# Fitting a nanobody to an archaeal MoaD family protein

The target is a MoaD family protein from Archaea: MVSIRFSSALNNITRTRSTSIDLGDTTVKSLFDRLTTEYGEEFERRLLHDGEVRRFVNVYVNGEDIRHLSGLATEITDADEISILPAVSGG

The starting binder is a 117-residue nanobody: QWQLVESGGGLVQAGGSLRLSCTASGFTVSTDDMGWYRQTAGNEREWVAFIYDDGDTEYADSVKGRFTISRDNAKNTVYLQMNSLKPEDTAVYYCAAGGSDGKGISWGQGTPVTVSS

The target site combines helix residues, including A9, E42, R45 and R46, with a loop bearing H49, R54, R55 and F56, and the stretch from P86 to S89. Numbering is sequential along each chain, and residues belong to the binder unless assigned to the target. All structures and binding outcomes here are computed, not measured. Each variant is built on the best design so far, called the parent, and compared with it.

## D54Y/D56P/S100V

Q: In CDR2, D54 forms a salt bridge with target R45, while D56 pairs with target R45 and R46 but lies near target E42. In CDR3, S100 grazes target H49. How do these swaps affect affinity?

A: Predicted affinity increases, and this variant becomes the parent. Y54 hydrogen-bonds to target E42 and R46 and rests against target E42, R45 and R54, while P56 and V100 make little contact. The tyrosine's reach and the removal of an acid near target E42 may both help.

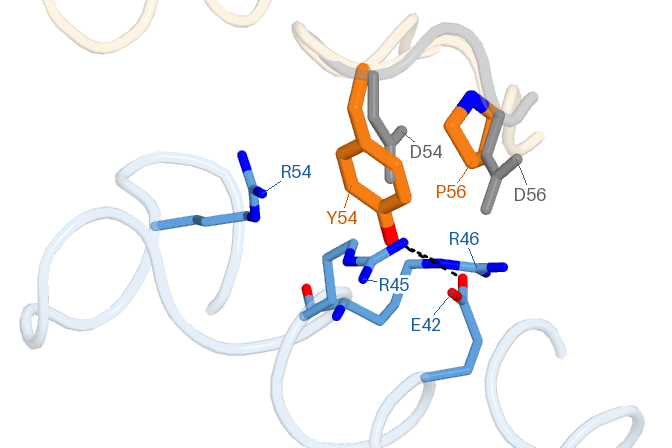
D54Y/D56P near target E42, R45, R46 and R54, with old side chains gray, new ones orange and target residues blue. Dashes in these pictures mark polar contacts in a single prediction; the discussion ignores those that don't recur across predictions.

## D53E/E58D

Q: In CDR2, D53 hydrogen-bonds to target H49 and pairs with target R54, and E58 touches target A9. Is this variant worth pursuing?

A: Yes, it is predicted to bind better and becomes the parent. E53 keeps both interactions and adds packing against target H49, D58 gains a salt bridge to target R46, and the K103 backbone bonds to target R55. The charges are unchanged, so side-chain length probably improves their placement.

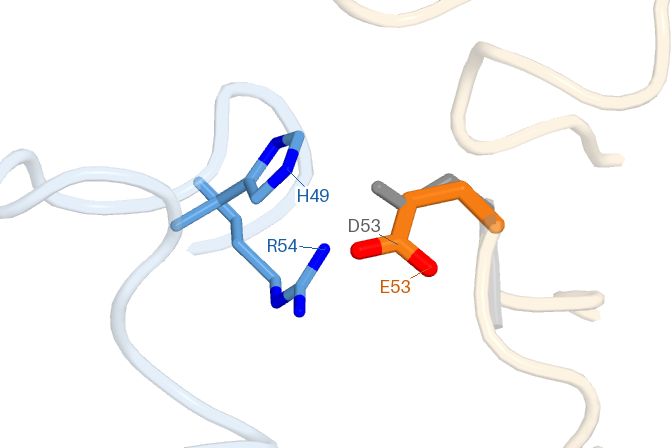
D53E beside target H49 and R54.

## G35I/Y52R/E53D

Q: G35 in CDR1 grazes target F56, Y52 lies against target R46 and R54, and E53 engages target H49 and R54. Is binding lower or higher after these swaps?

A: Far lower, by prediction, with no reliable pose, so the parent stays. An arginine among target arginines may be repelled, and isoleucine may crowd position 35.

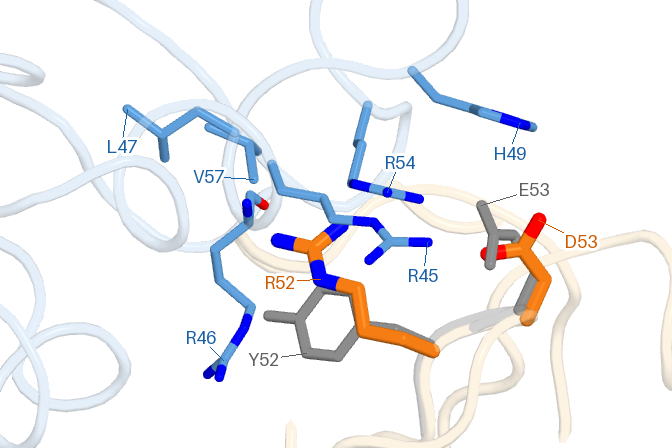
Y52R/E53D laid onto the parent's pose near target R46, H49 and R54.

## D33A/F50V/I105V

Q: D33 in CDR1, F50 in CDR2 and I105 in CDR3 all touch target F56. D33 also pairs with target R54, and F50 meets target P86. Is my colleague right to expect poorer binding?

A: Yes, predicted binding is much poorer. A33 loses the salt bridge and V50 has no steady contact, although D32 picks up target R54 and V105 touches target R55 and F56. Shrinking three side chains probably loosens the fit around target F56.

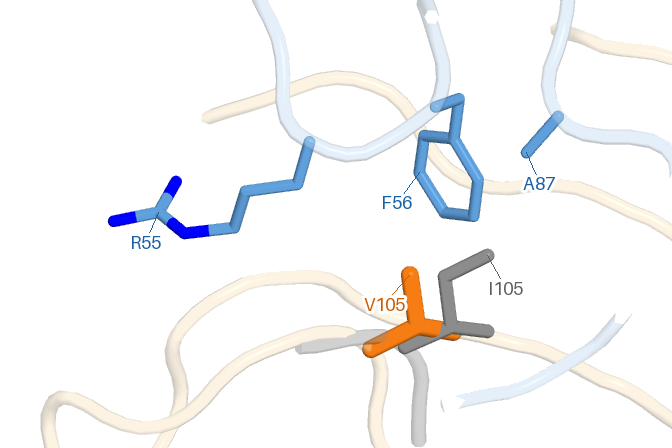
I105V beside target R55, F56 and A87.

## G102R/G104Q

Q: In CDR3, the G102 backbone hydrogen-bonds to target R55, which G104 only brushes. Does the binder become less sticky?

A: No, it is predicted to be stickier, and both swaps carry forward. R102 keeps the backbone bond and Q104 remains peripheral, so the contacts do not explain the gain.

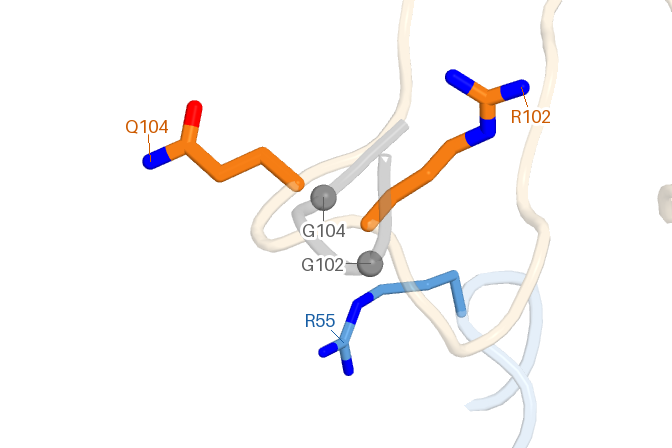
G102R/G104Q beside target R55.

## D32T/K103P/Q104A

Q: D32 in CDR1 has no steady target contact, while K103 and Q104 skim target R55. What happens to affinity?

A: Computed affinity falls sharply, and no dependable pose emerges. Such marginal contacts cannot explain the loss, though altered loop shape might.

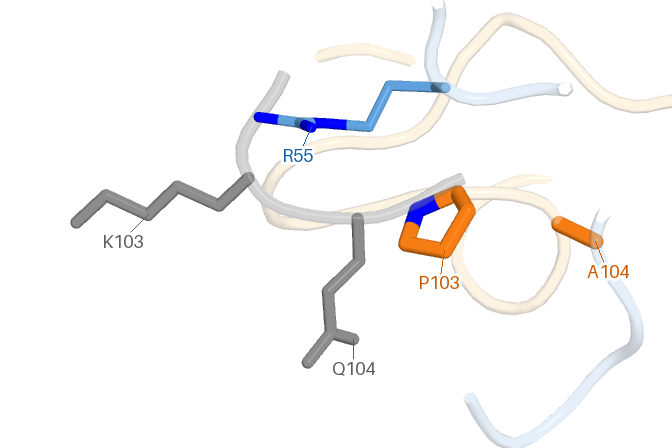
K103P/Q104A laid onto the parent's pose beside target R55.

## G99S/K103P

Q: G99 and K103 in CDR3 both lightly touch target R55. Is this pair worth pursuing?

A: Not for binding, which is predicted to be about the same, so the parent stays. Both contacts remain light, and the V100 backbone gains a hydrogen bond to target R55. Proline at 103 appears tolerable here.

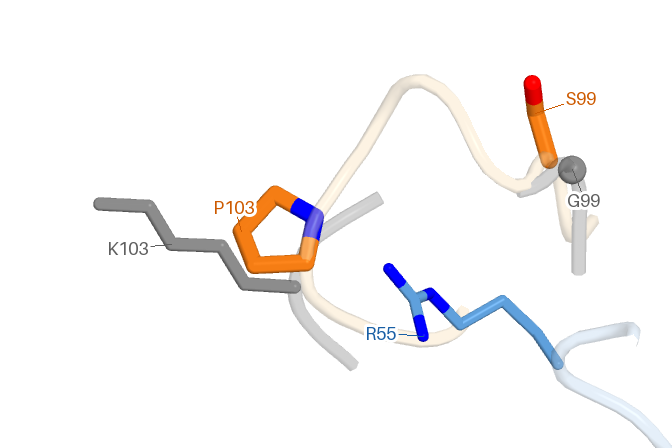
G99S/K103P beside target R55.

## Y52F/E53A/V100I

Q: Y52 rests on target R46 and R54, E53 touches target H49 and pairs with target R54, and V100 now meets target H49 and E52. Does binding fall or rise?

A: Predicted binding falls steeply. F52 keeps its packing, but A53 loses steady contact and I100 retains only target H49. The missing salt bridge is a likely cause, though it is not tested alone.

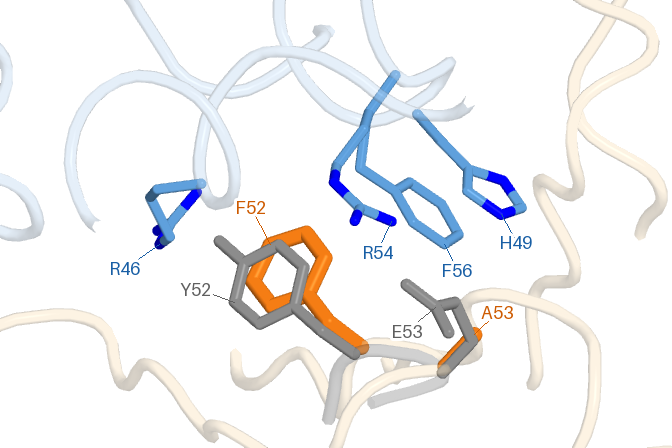
Y52F/E53A near target R46, H49, R54 and F56.

## Y54T/A97V/I105T

Q: Y54 hydrogen-bonds to target E42 and R46. In CDR3, A97 grazes target F56 and I105 lies against target R55 and F56. Does this variant bind more poorly, as my colleague suspects?

A: Yes, far more poorly in the prediction, with no trustworthy pose. Threonine probably cannot span the tyrosine's contacts, and the other swaps may disturb the nonpolar surface facing target F56.

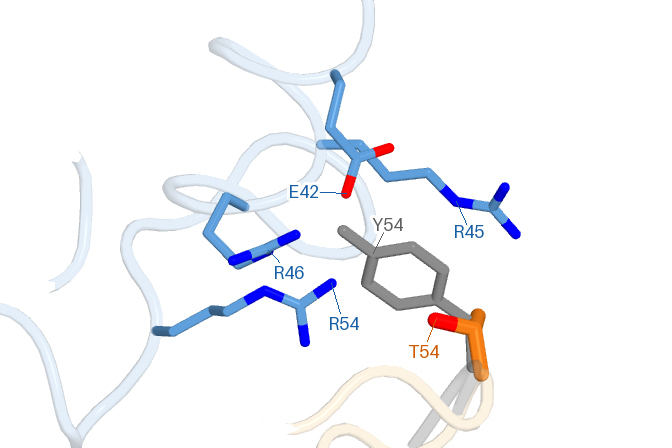
Y54T laid onto the parent's pose near target E42, R45, R46 and R54.

## Y52F/P56M/G99S

Q: Y52 contacts target R46 and R54, P56 now rests on target R46, and G99 skims target R55. Do these swaps make the binder less sticky?

A: Yes, it is modelled as less sticky. Those contacts persist and F52 adds target F56, but Y54 loses its packing against target E42 and its hydrogen bond to target R46. The swaps may cost binding by shifting this unchanged neighbor.

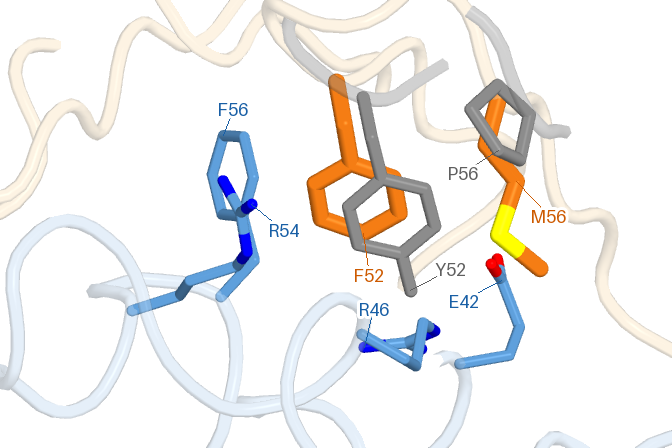
Y52F/P56M near target E42, R46, R54 and F56.

## F50V/Y54W

Q: F50 sits against target F56 and P86, while Y54 bonds to target E42 and R46. What is the effect on affinity?

A: Predicted affinity decreases greatly. W54 lies against target R45, R46 and R54 without the hydrogen bonds, V50 misses target P86, and E53 loses its packing with target H49. A larger ring apparently cannot offset these losses.

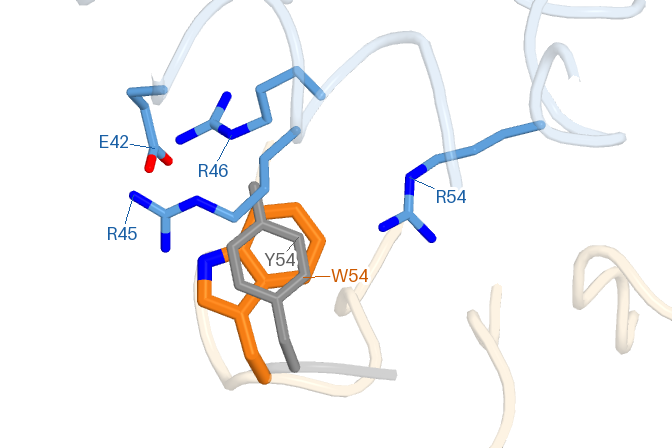
Y54W among target E42, R45, R46 and R54.

## G99S/Q104A

Q: G99 and Q104 make only glancing contact with target R55. Are these swaps worth keeping?

A: Not for binding, which is essentially unchanged in the prediction, although S99 gains a backbone hydrogen bond to target R55. Since Q104A and K103P are each tolerated alongside G99S, the loss with D32T/K103P/Q104A may stem from D32T or from the combination.

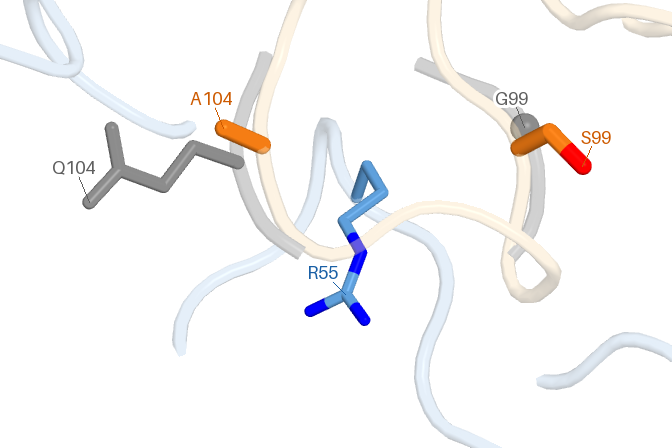
G99S/Q104A beside target R55.

## Y54D/D58E/V100P

Q: Y54 bonds to target E42 and R46, D58 touches target A9 and pairs with target R46, and V100 meets target H49 and E52. Is binding lower or higher afterward?

A: Lower, as computed. D54 forms salt bridges with target R46 and R54, and E58 trades its own for hydrogen bonds to target S7 and A9. P100 loses steady contact, and Y52 slips off target R46. The new polar contacts seem not to repay the lost packing.

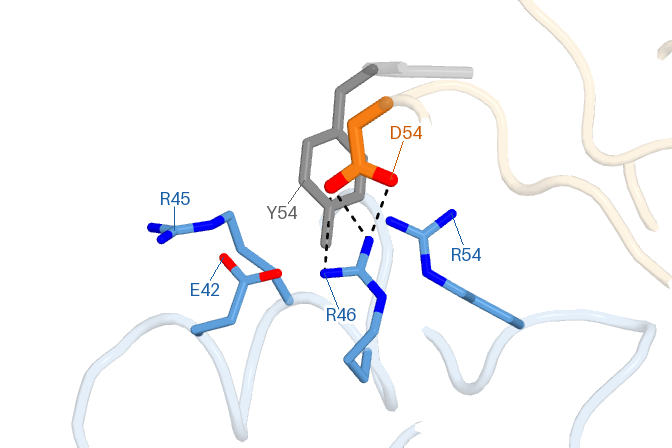
Y54D among target E42, R45, R46 and R54.

## F50L/G99A

Q: F50 touches target F56 and P86, and G99 brushes target R55. My colleague expects weaker binding from this variant; do you agree?

A: Yes, predicted binding is weaker. L50 reaches target F56 but not P86, while A99 stays peripheral. As with valine, a smaller side chain at 50 seems unable to span both.

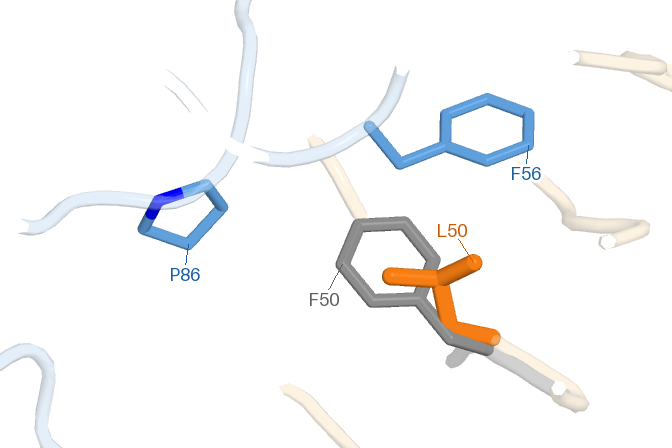
F50L beside target F56 and P86.

## E53Q/I105V

Q: E53 touches target H49 and pairs with target R54, while I105 rests on target R55 and F56. Does the binder lose stickiness?

A: Yes, it is predicted to. V105 keeps both contacts, and Q53 hydrogen-bonds to target H49 and R54 but cannot form a salt bridge. Together with the E53A variant, this suggests that the charge matters, though valine may share the blame.

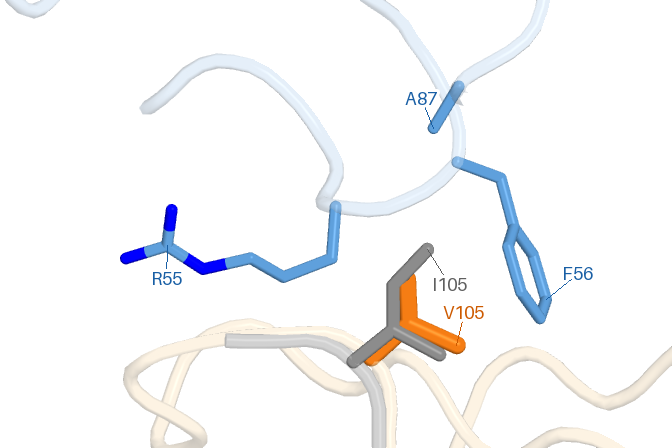
I105V near target R55, F56 and A87.

## Y54F/P56G/K103P

Q: Y54 bonds to target E42 and R46, P56 leans on target R46, and K103 grazes target R55. How does affinity respond?

A: Modelled affinity decreases. F54 still meets target R45 and R54 but lacks the hydrogen bonds, G56 loses steady contact, and P103 stays marginal. The missing hydroxyl and a more flexible CDR2 are both plausible causes.

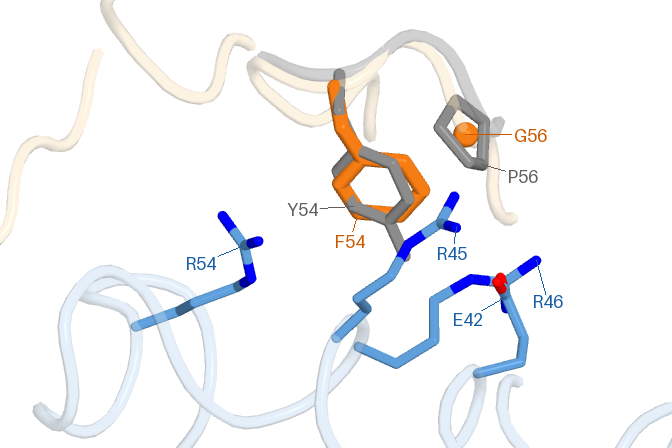
Y54F/P56G near target E42, R45, R46 and R54.

## Y54H/G98A

Q: Y54 engages target E42, R45, R46 and R54, while G98 in CDR3 skims target R55 and F56. Does this variant merit pursuing?

A: No, it is expected to bind far worse. H54 touches target R45 and hydrogen-bonds to target R54 but loses target E42 and R46. Histidine may be too short, and A98, now against target F56, may crowd it.

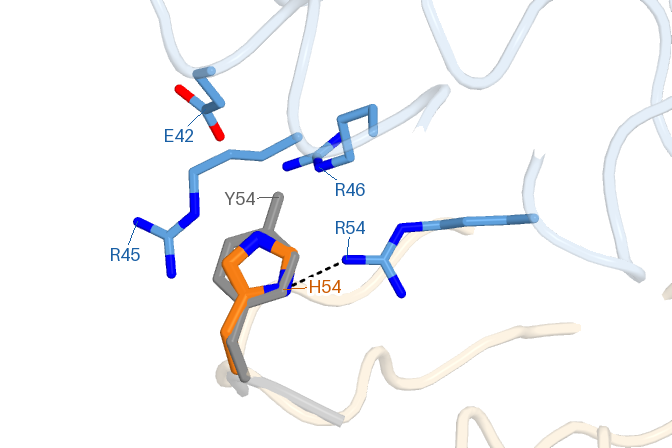
Y54H among target E42, R45, R46 and R54.

## Y54R/P56N/A97G

Q: Y54 bonds to target E42 and R46, P56 touches target R46, and A97 grazes target F56. Does binding go down or up?

A: Predicted binding goes far down, without a reliable pose. R54 of the binder would face target arginines and is probably repelled, while the other swaps may loosen their loops.

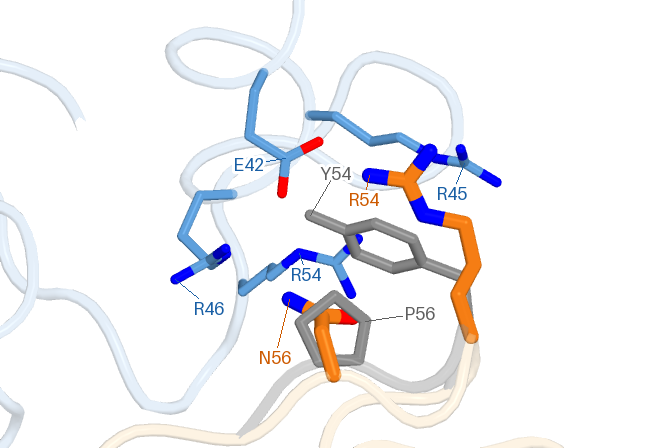
Y54R/P56N laid onto the parent's pose near target E42, R45, R46 and R54.

## F50K/D58W/V100F

Q: F50 contacts target F56 and P86, D58 pairs with target R46, and V100 meets target H49 and E52. Is my colleague right that this variant binds more poorly?

A: Yes, it is predicted to bind much more poorly, and its pose is uncertain. Lysine may bury a charge in a nonpolar patch, tryptophan cannot keep the salt bridge, and phenylalanine may be too bulky.

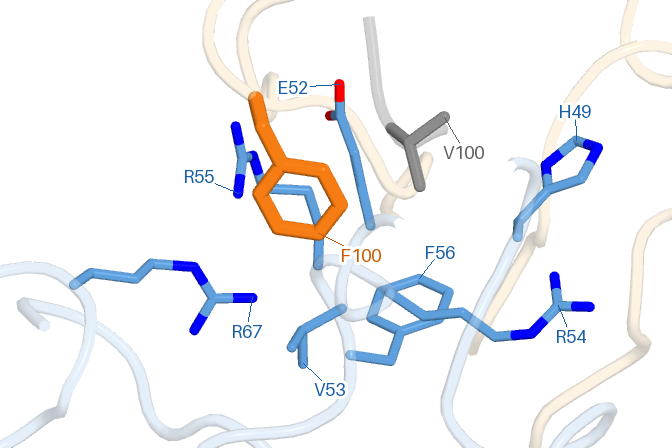
V100F laid onto the parent's pose near target H49, E52 and R55.

## What this target wants from a binder

The best design carries D53E/D54Y/D56P/E58D/S100V/G102R/G104Q: QWQLVESGGGLVQAGGSLRLSCTASGFTVSTDDMGWYRQTAGNEREWVAFIYEYGPTDYADSVKGRFTISRDNAKNTVYLQMNSLKPEDTAVYYCAAGGVDRKQISWGQGTPVTVSS

It is predicted to bind far better than the start, with moderate confidence in the modelled interface.

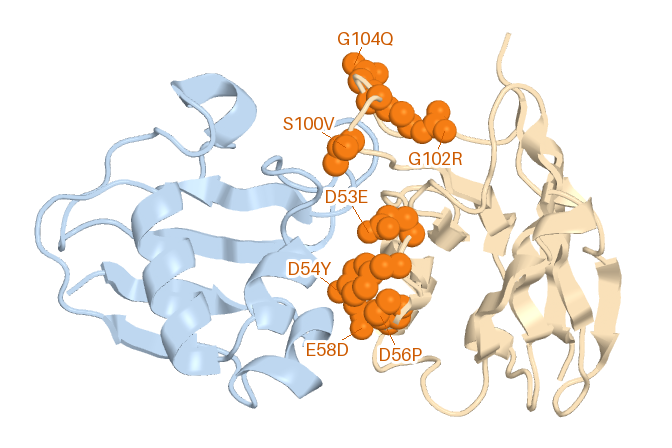
The final complex, with the target pale blue, the binder pale orange and side chains that differ from the start as orange spheres.

Every variant combines swaps, so preferences at single positions are inferences. The predictions favor a CDR2 that meets the target's arginines with both acids and rings: E53 paired with target R54, D58 paired with target R46, and Y52 lying against both. At 54 they favor tyrosine, which combines packing with hydrogen bonds to target E42 and R46, with proline nearby at 56.

Around target F56, they favor keeping F50, which also reaches target P86, along with I105, framework Y37 and D33, which adds a salt bridge to target R54. In CDR3, V100 touches target H49 and E52, and the R102/Q104 pair is favored for unclear reasons, while positions 99, 103 and 104 tolerate some change.

The predictions argue against placing positive charge at 50, 52 or 54, neutralizing E53, replacing Y54, or shrinking the side chains that surround target F56.